# Nanobody side-chain swaps against the translational regulator CsrA

Our target is the translational regulator CsrA from Marinomonas: MLILTRRIGETIMIGDEIEVTVSGIKSNLIRIRTATPTLLTQTRKVGQAINIGDNISVEILSVKGMQVRLGITAPRDIAVHREEIYLKIKAEQSGAIASLAH

Our starting nanobody, numbered sequentially along its chain, is: QVKLEESGGGLVQAGRSLRLSCAASEHISSLNIMGWFRQAPGKERESVAVIIIGFEIISYADSVKGRFTISRDNAKKTLYLQMNSLKPEDTAVYYCAAFDKRSGKEFSWGQGTQVTVSS

Predicted structure:
Amino acid sequence: MLILTRRIGETIMIGDEIEVTVSGIKSNLIRIRTATPTLLTQTRKVGQAINIGDNISVEILSVKGMQVRLGITAPRDIAVHREEIYLKIKAEQSGAIASLAH
Amino acid sequence: QVKLEESGGGLVQAGRSLRLSCAASEHISSLNIMGWFRQAPGKERESVAVIIIGFEIISYADSVKGRFTISRDNAKKTLYLQMNSLKPEDTAVYYCAAFDKRSGKEFSWGQGTQVTVSS
């Protein structure tokens, strides 16, 4: 289980294709938007989880103000990153990938 | 896919300045990454300056820090590279690139603009 903190509007990348965004917090209700090929918006309380396929889960561990602690369980071969880190990795890889493409 | 068009390259003396422009077909605020890359003859393409949009994280290659500045004009959909104190080692084809995770999982590239720095 990977533990990440996200604020409203912030996203976690699970692999290249799955996006999980904290889209709202109202009292103990947390709105989560998931984008696989399909966009889905779900509401969860602390201790509840969202399942994505058979092998991925995102659990709401705690809420403090505008911050949510998430527990992500995913297969070992699937990378999980905060969106800003995912984009840094993509930016670093593009030089090497672009060079190989030429 | 966003379309990108570079301009502003040319032949300049060492120590002088150039500003490159990259016109984008989309609003820059809707993209995730934009940047400048360069490829010198016989070398692999390298990143020069990159901005992660929305987070406003900027990274420069060590060789250009303090001399080059990336910037943008959102109203003109244009990315800039200000290149000061140019050196012969800066001679390369300079490419504009953009990434939008929503429209694809690959970078879009411009055609490149040649920068040649003479001693």
């Amino acid at each position: 289980m990977l533990i990440l903190t996200r604020r409203i509007g912030e996203t976690i990348m699970i692999g290249d294709e799955i996006e999980v965004t904290v889209s709202g917090i109202k009292s103990n209700l947390i709105r989560i938007r998931t984008a696989t090929p399909t966009l889905l918006t779900q509401t969860r309380k602390v201790g509840q989880a969202i399942n994505i396929g058979d092998n991925i889960s995102v659990e709401i561990l705690s809420v403090k103000g505008m911050q949510v602690r998430l527990g992500i369980t995913a297969p070992r071969d699937i990378a999980v990153h905060r969106e800003e880190i995912y984009l840094k990795i993509k930016a670093e890889q593009s030089g090497a990938i672009a060079s190989l493409a030429h | 896919q966003v379309k990108l068009e570079e301009s502003g390259g040319g032949l300049v003396q060492a120590g002088r300045s150039l500003r490159l422009s990259c016109a984008a077909s989309e609003h820059i605020s809707s993209l995730n990454i934009m940047g400048w890359f360069r490829q010198a003859p016989g070398k692999e393409r390298e990143s020069v300056a990159v901005i992660i949009i929305g987070f406003e994280i900027i990274s420069y290659a060590d060789s250009v820090k303090g001399r080059f500045t990336i910037s943008r004009d959102n109203a003109k959909k244009t990315l800039y590279l200000q290149m000061n104190s140019l050196k012969p080692e800066d001679t390369a084809v300079y490419y504009c690139a953009a990434f939008d995770k929503r429209s694809g999982k690959e970078f879009s590239w411009g055609q490149g603009t040649q920068v040649t720095v003479s001693s």

Every structure here, and every verdict on whether a swap helps, hurts or preserves binding, is computed rather than measured.

## Ile52→Val

Versus the starting design, our reference for now, Ile52→Val is predicted to bind worse. In the binder's CDR2, Ile52 packs against Leu87 and Lys88 of the target's helix. Valine, one carbon shorter, reaches only Leu87, so the extra length seems to matter. We keep isoleucine.

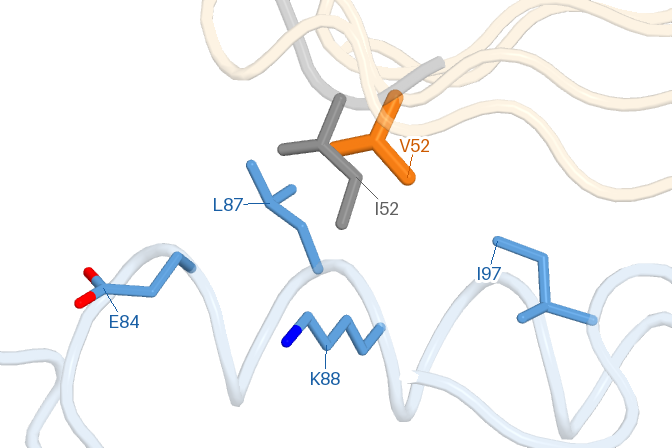
Ile52→Val near target Glu84, Leu87, Lys88 and Ile97, with the old side chain gray, the new one orange and target residues blue. In every panel, a dashed line is a polar contact in that particular model; only those that persist from model to model count as bonds in the text.

## Phe55→Leu

In silico, Phe55→Leu should lower affinity. This CDR2 ring lies across the target's Glu83, Glu84 and Leu87, while leucine holds only Glu84. Other binder residues pick up contacts, but these apparently cannot replace a broad, flat surface. Phenylalanine stays.

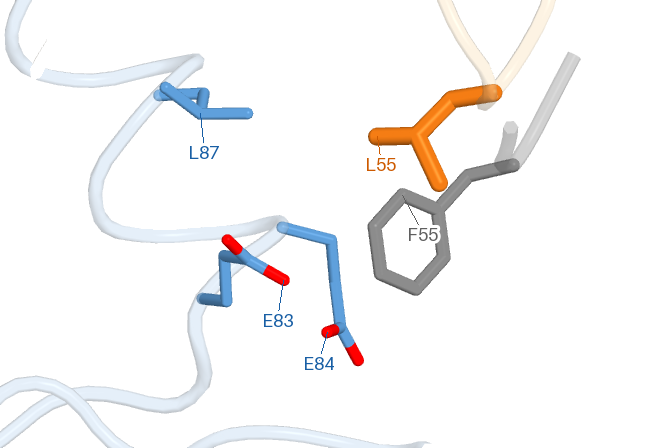
Phe55→Leu beside target Glu83, Glu84 and Leu87.

## Phe55→Trp

Now Phe55→Trp, which is probably indistinguishable from the reference in affinity. Tryptophan keeps the target's Glu84, reaches Glu10 and hydrogen-bonds to Glu83. But it gives up Leu87, and binder Lys101 stops packing on target Glu19. Gains and losses may simply cancel, and the reference is unchanged.

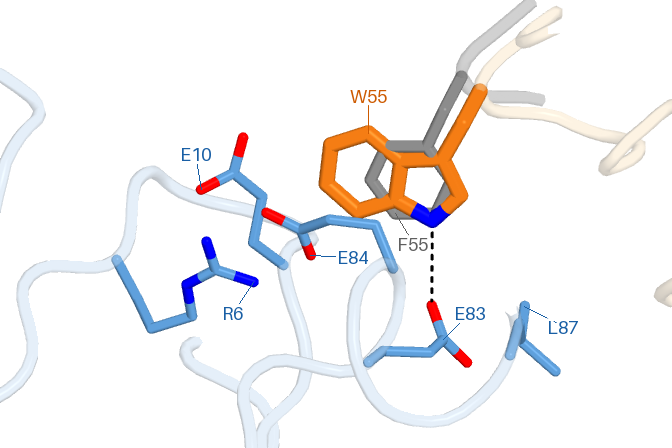
Phe55→Trp among target Arg6, Glu10, Glu83, Glu84 and Leu87.

## Phe99→Leu

What happens with Phe99→Leu is that predicted binding goes down. In CDR3, Phe99 rests on the target's Leu87 and Lys90. Leucine just grazes Lys90, and binder Lys101 again loses its packing on target Glu19. Being hydrophobic seems insufficient without the ring's reach, so we keep Phe99.

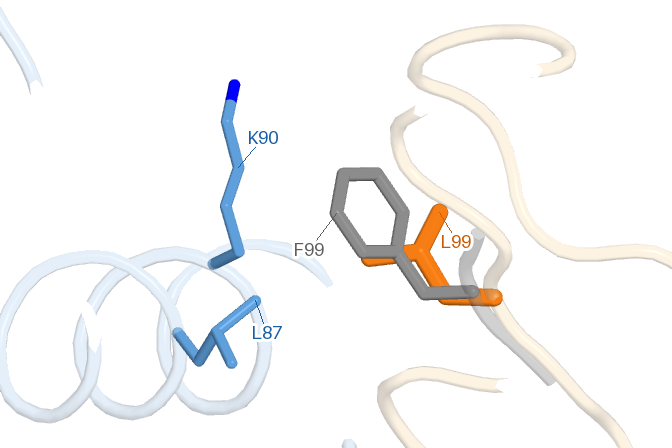
Phe99→Leu beside target Leu87 and Lys90.

## Phe55→Asn and Lys105→His

Relative to the reference, Phe55→Asn with Lys105→His weakens the modelled association. Asn55 retains only a glancing contact with target Glu84. In CDR3, His105 packs on the target's Asp16 and Glu17, which lysine only brushed, and hydrogen-bonds to Glu17. The binder also shifts, and its Phe107 leaves target Lys90. Losing the ring is a plausible cost, but we cannot separate the swaps, and we keep neither.

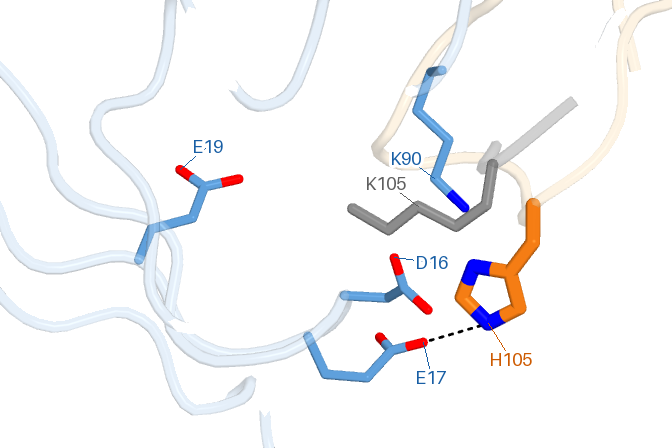
Lys105→His near target Asp16, Glu17, Glu19 and Lys90.

## Ile33→Phe

Here's my read on Ile33→Phe: probably a large loss in affinity. In CDR1, Ile33 sits against the target's Leu87 and Ala91. With phenylalanine, no reliable bound arrangement emerges, so we have no new contacts to inspect. The ring may be too bulky this close to the helix. Ile33 stays.

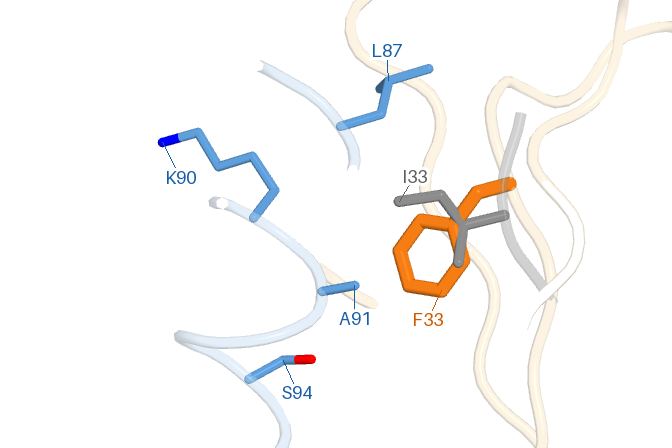
Ile33→Phe near target Leu87, Lys90, Ala91 and Ser94.

## Asn32→Asp and Ser59→Met

Against the reference, Asn32→Asp with Ser59→Met is predicted to bind better. In CDR2, Ser59 has no lasting contact, whereas methionine reaches the target's Lys88 and Leu100. In CDR1, Asp32 still packs on target Leu87 but brings a negative charge near Glu83, normally a liability. Binder framework residues Arg45 and Trp109 also engage target Ser94.

Added packing could explain the gain, though neither swap is tested alone. This variant becomes our reference.

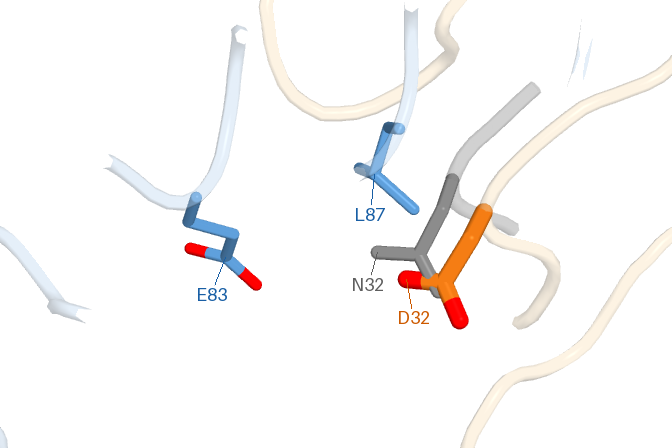
Asn32→Asp beside target Glu83 and Leu87.

## Lys101→His

By computation, Lys101→His should reduce affinity. This CDR3 lysine packs on the target's Met13 and forms salt bridges with both Glu19 and Glu83. Histidine keeps Met13 and hydrogen-bonds to Glu19, but both bridges disappear. A shorter, mostly neutral side chain seems poorly suited to linking two carboxylates. We keep lysine.

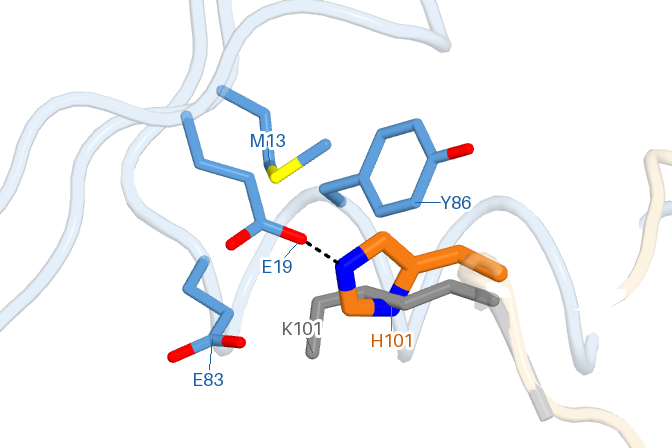
Lys101→His among target Met13, Glu19, Glu83 and Tyr86.

## Phe107→Ile

Consider Phe107→Ile, which probably binds far more loosely than the reference. The CDR3 ring covers the target's Lys90, Ala91 and Ser94. With isoleucine, the model finds no convincing placement for the binder. I suspect that a branched side chain cannot reproduce that flat contact with the helix. Phe107 stays.

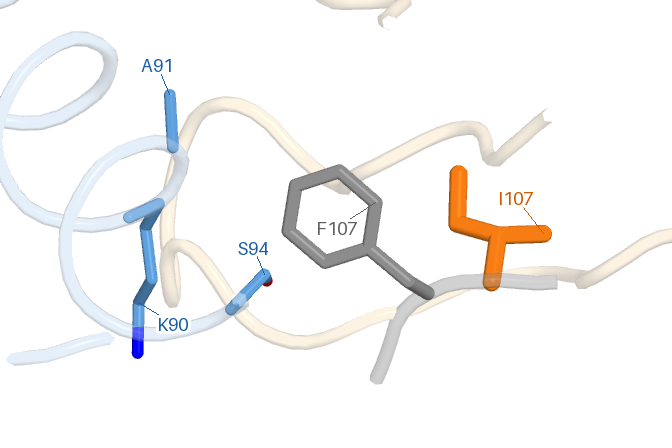
Phe107→Ile near target Lys90, Ala91 and Ser94, with the variant laid onto the earlier design's pose.

## Phe55→Leu with Asp32 and Met59 in place

When we make Phe55→Leu in the current reference, predicted binding falls. As before, leucine holds the target's Glu84 and lets go of Glu83 and Leu87. Binder Met59 gains target Ala101, apparently too little to compensate. The preference for a ring holds in both backgrounds, and we discard the swap.

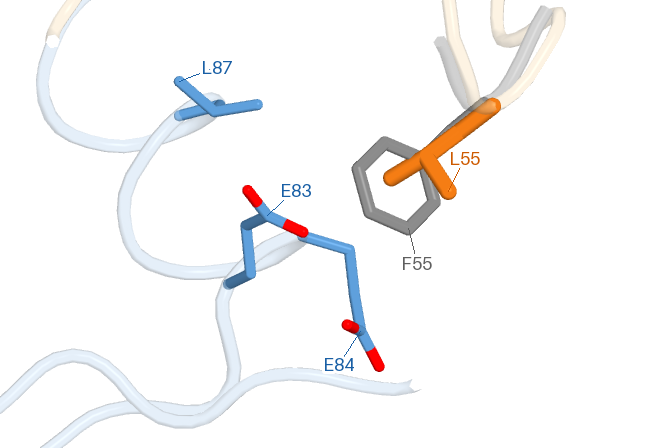
Phe55→Leu beside target Glu83, Glu84 and Leu87.

## Phe55→Tyr

Relative to the reference, Phe55→Tyr strengthens the predicted association. Tyrosine keeps packing on the target's Glu83 and Glu84, trades Leu87 for Glu10, and hydrogen-bonds to Glu83 and the Thr11 backbone. Binder Ile57 gains target Glu84, while binder Ile33 loses Ala91.

A ring with a hydroxyl seems well matched to this polar spot between helix and strand. Tryptophan also bonds to Glu83 but lacks the Thr11 link, which may explain the difference. We carry Tyr55 forward.

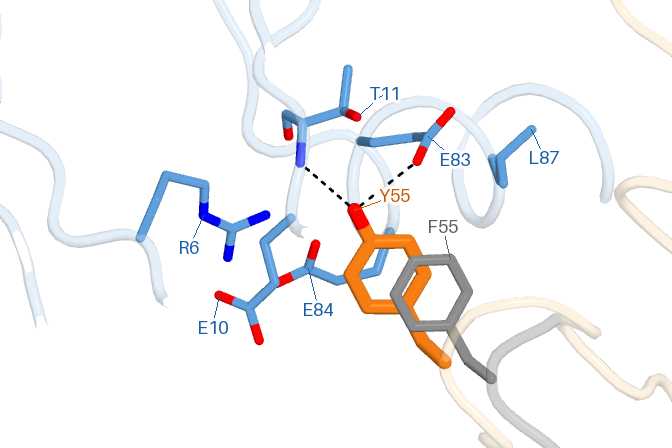
Phe55→Tyr among target Arg6, Glu10, Thr11, Glu83, Glu84 and Leu87.

## Phe107→Leu

My read on Phe107→Leu is a large expected loss in affinity. Leucine makes no lasting contact where the ring covered the target's Lys90, Ala91 and Ser94. The binder moves, and its Phe37 slips from target Ser94 and Gly95 to Ala96. Taken with isoleucine, this suggests that the ring anchors the whole arrangement, so we keep it.

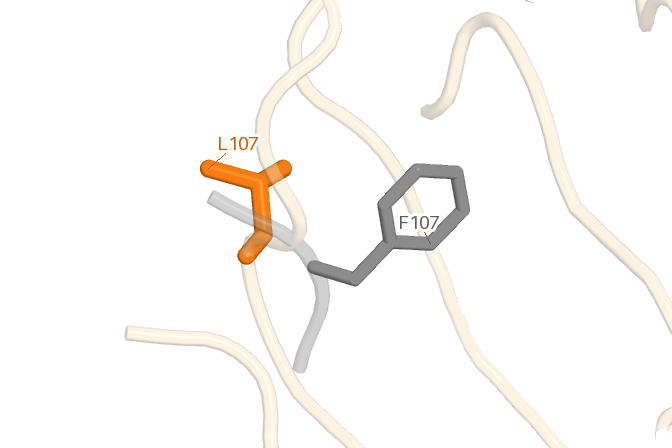
Phe107→Leu with the old binder laid onto the new pose and no target residue close enough to draw.

## Asp32→Asn and Phe107→Trp

Compared with the reference, Asp32→Asn with Phe107→Trp is predicted to bind worse. Asn32 keeps the target's Leu87 and removes the like charge near Glu83. Trp107 holds Ala91 and Ser94 and hydrogen-bonds to Ser94, but loses Lys90. That lost packing may outweigh the polar gains, though either swap could be responsible. We adopt neither.

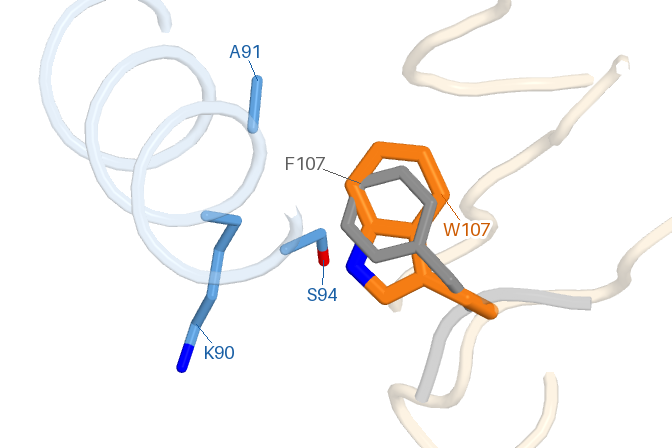
Phe107→Trp beside target Lys90, Ala91 and Ser94.

## Asp32→Leu and Val50→Ile

In silico, Asp32→Leu with Val50→Ile should lower affinity. Leu32 keeps the target's Leu87 without the charge near Glu83, and in CDR2, Ile50 packs on Ala91, which valine only skims. Both look harmless locally, yet binder Arg102 loses its salt bridge to target Glu19. That may be the cost, but we cannot assign it to either swap. The reference stands.

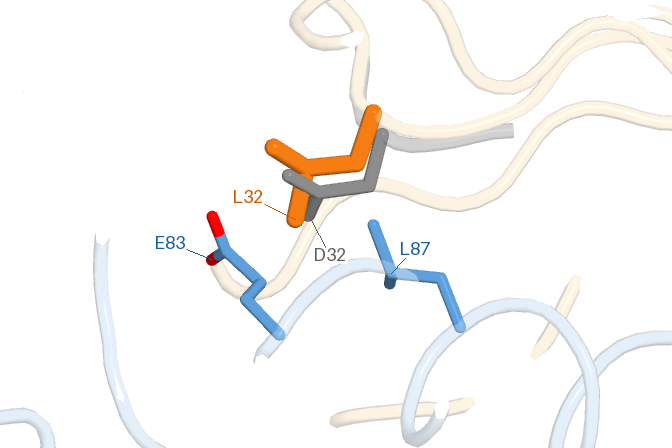
Asp32→Leu beside target Glu83 and Leu87.

## Ile58→Met

Take Ile58→Met, whose predicted affinity is about that of the reference. This CDR2 isoleucine hardly meets the target's Ala101, and methionine merely grazes Ala101 and His102 at the end of the target chain. Such peripheral contacts probably contribute little. We stay with isoleucine.

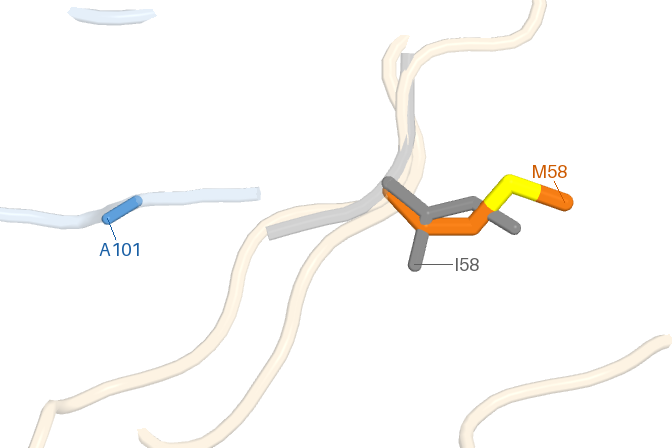
Ile58→Met beside target Ala101.

## Met59→Ser and Lys105→Pro

What Met59→Ser with Lys105→Pro does to predicted binding is bring it down. Ser59 touches the target's Leu100 but loses methionine's packing on Lys88. In this reference, Lys105 packs on target Asp16 and forms a salt bridge with Glu17. Proline gives up both and only brushes Lys90. Either loss could matter, and we keep both original side chains.

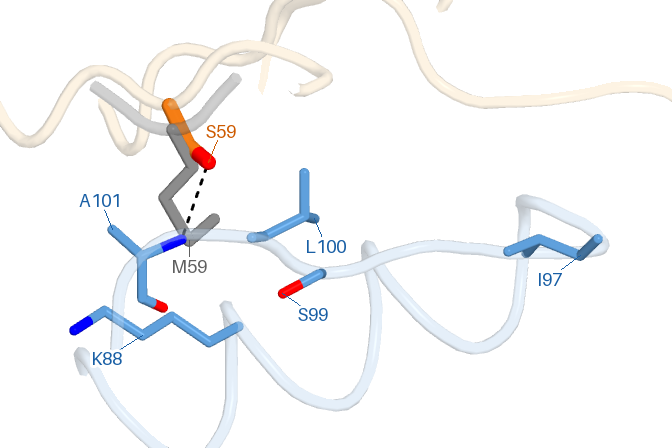
Met59→Ser near target Lys88, Ile97, Ser99, Leu100 and Ala101.

## Lys101→Trp

Relative to the reference, Lys101→Trp weakens the modelled association. Tryptophan abandons the target's Met13, Glu19 and Glu83 to pack on Tyr86 and Lys90, with a hydrogen bond to Tyr86. The binder shifts, its Arg102 picks up target Glu83, and its Phe37 leaves Ser94 and Gly95. As with histidine, losing the double salt bridge seems costly. Lys101 stays.

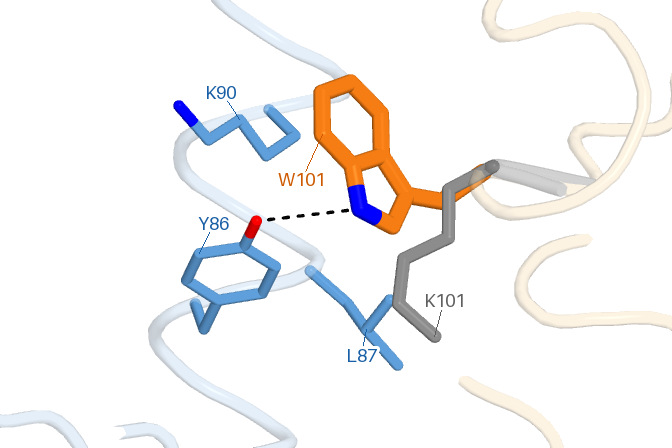
Lys101→Trp near target Tyr86, Leu87 and Lys90, with the old binder laid onto the new pose.

## Val50→Pro

Here's how I read Val50→Pro: probably no real difference in affinity. Proline firms up valine's faint contact with the target's Ala91. Binder Ile33 and Met59 also gain Ala91, and Met59 reaches Glu92. The contacts don't explain why this brings no benefit. We keep valine.

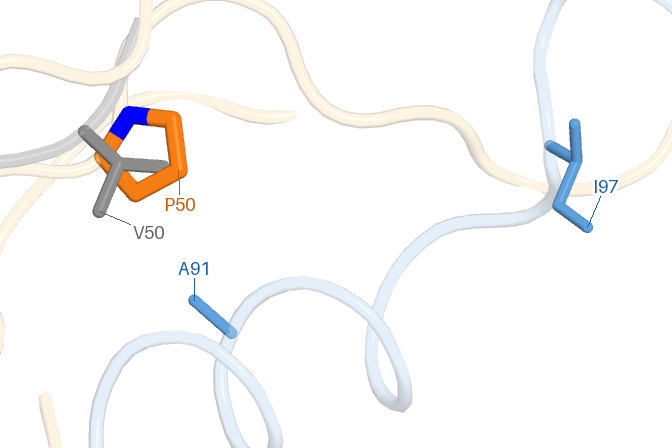
Val50→Pro near target Ala91 and Ile97.

## Gly54→Lys

Versus the reference, Gly54→Lys is predicted to bind better. This CDR2 glycine has no stable contact with the target. Lysine forms a salt bridge with the target's Glu83 and hydrogen-bonds to Thr11 and the Gly9 backbone. Its long, positively charged side chain seems to tie the helix to the strand, right beside binder Tyr55. We keep it.

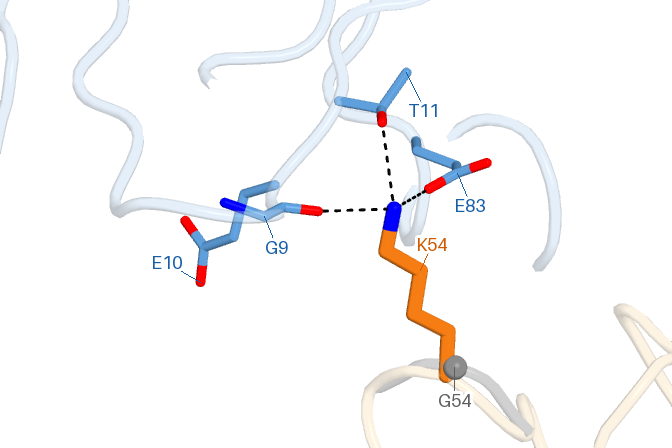
Gly54→Lys among target Gly9, Glu10, Thr11 and Glu83.

## What this target wants from a binder

That variant is our best overall. It carries Asn32→Asp, Gly54→Lys, Phe55→Tyr and Ser59→Met, has a confidently modelled interface, and is predicted to bind far better than the starting design.

Its sequence is: QVKLEESGGGLVQAGRSLRLSCAASEHISSLDIMGWFRQAPGKERESVAVIIIKYEIIMYADSVKGRFTISRDNAKKTLYLQMNSLKPEDTAVYYCAAFDKRSGKEFSWGQGTQVTVSS

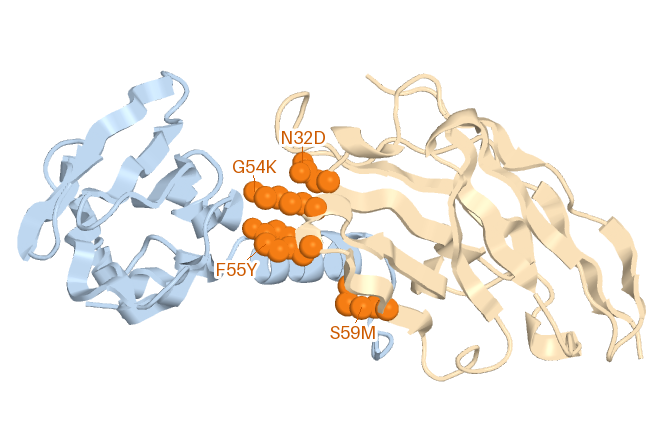
The whole final complex, with the target pale blue, the binder pale orange and the side chains that differ from the start as orange spheres.

Along the target's helix from Leu87 to Ser94, the predictions favor closely fitted hydrophobic side chains: isoleucine at binder positions 33 and 52, and phenylalanine at 99 and 107. Binder framework residues Phe37, Arg45 and Trp109 complete the contact around target Ser94.

Around the target's Glu83 and the neighbouring strands, they favor positive charge and hydrogen-bond donors. Binder Lys101 bridges target Glu19 and Glu83, while binder Lys54 and Tyr55 each connect Glu83 with Thr11. Binder Asp32 and Met59 are supported only as a pair. Still, both variants that remove Asp32 fare worse, so its nearness to a like charge is not reason enough to replace it.

The predictions argue against trading the rings at binder positions 55, 99 and 107 for aliphatic side chains, shortening Ile52, putting a bulky ring at 33, or giving up the charge at 101. Added contacts at binder positions 50 and 58 bring no expected gain in these variants. What the models reward is a snug fit on the helix, combined with polar side chains that reach from helix to strand.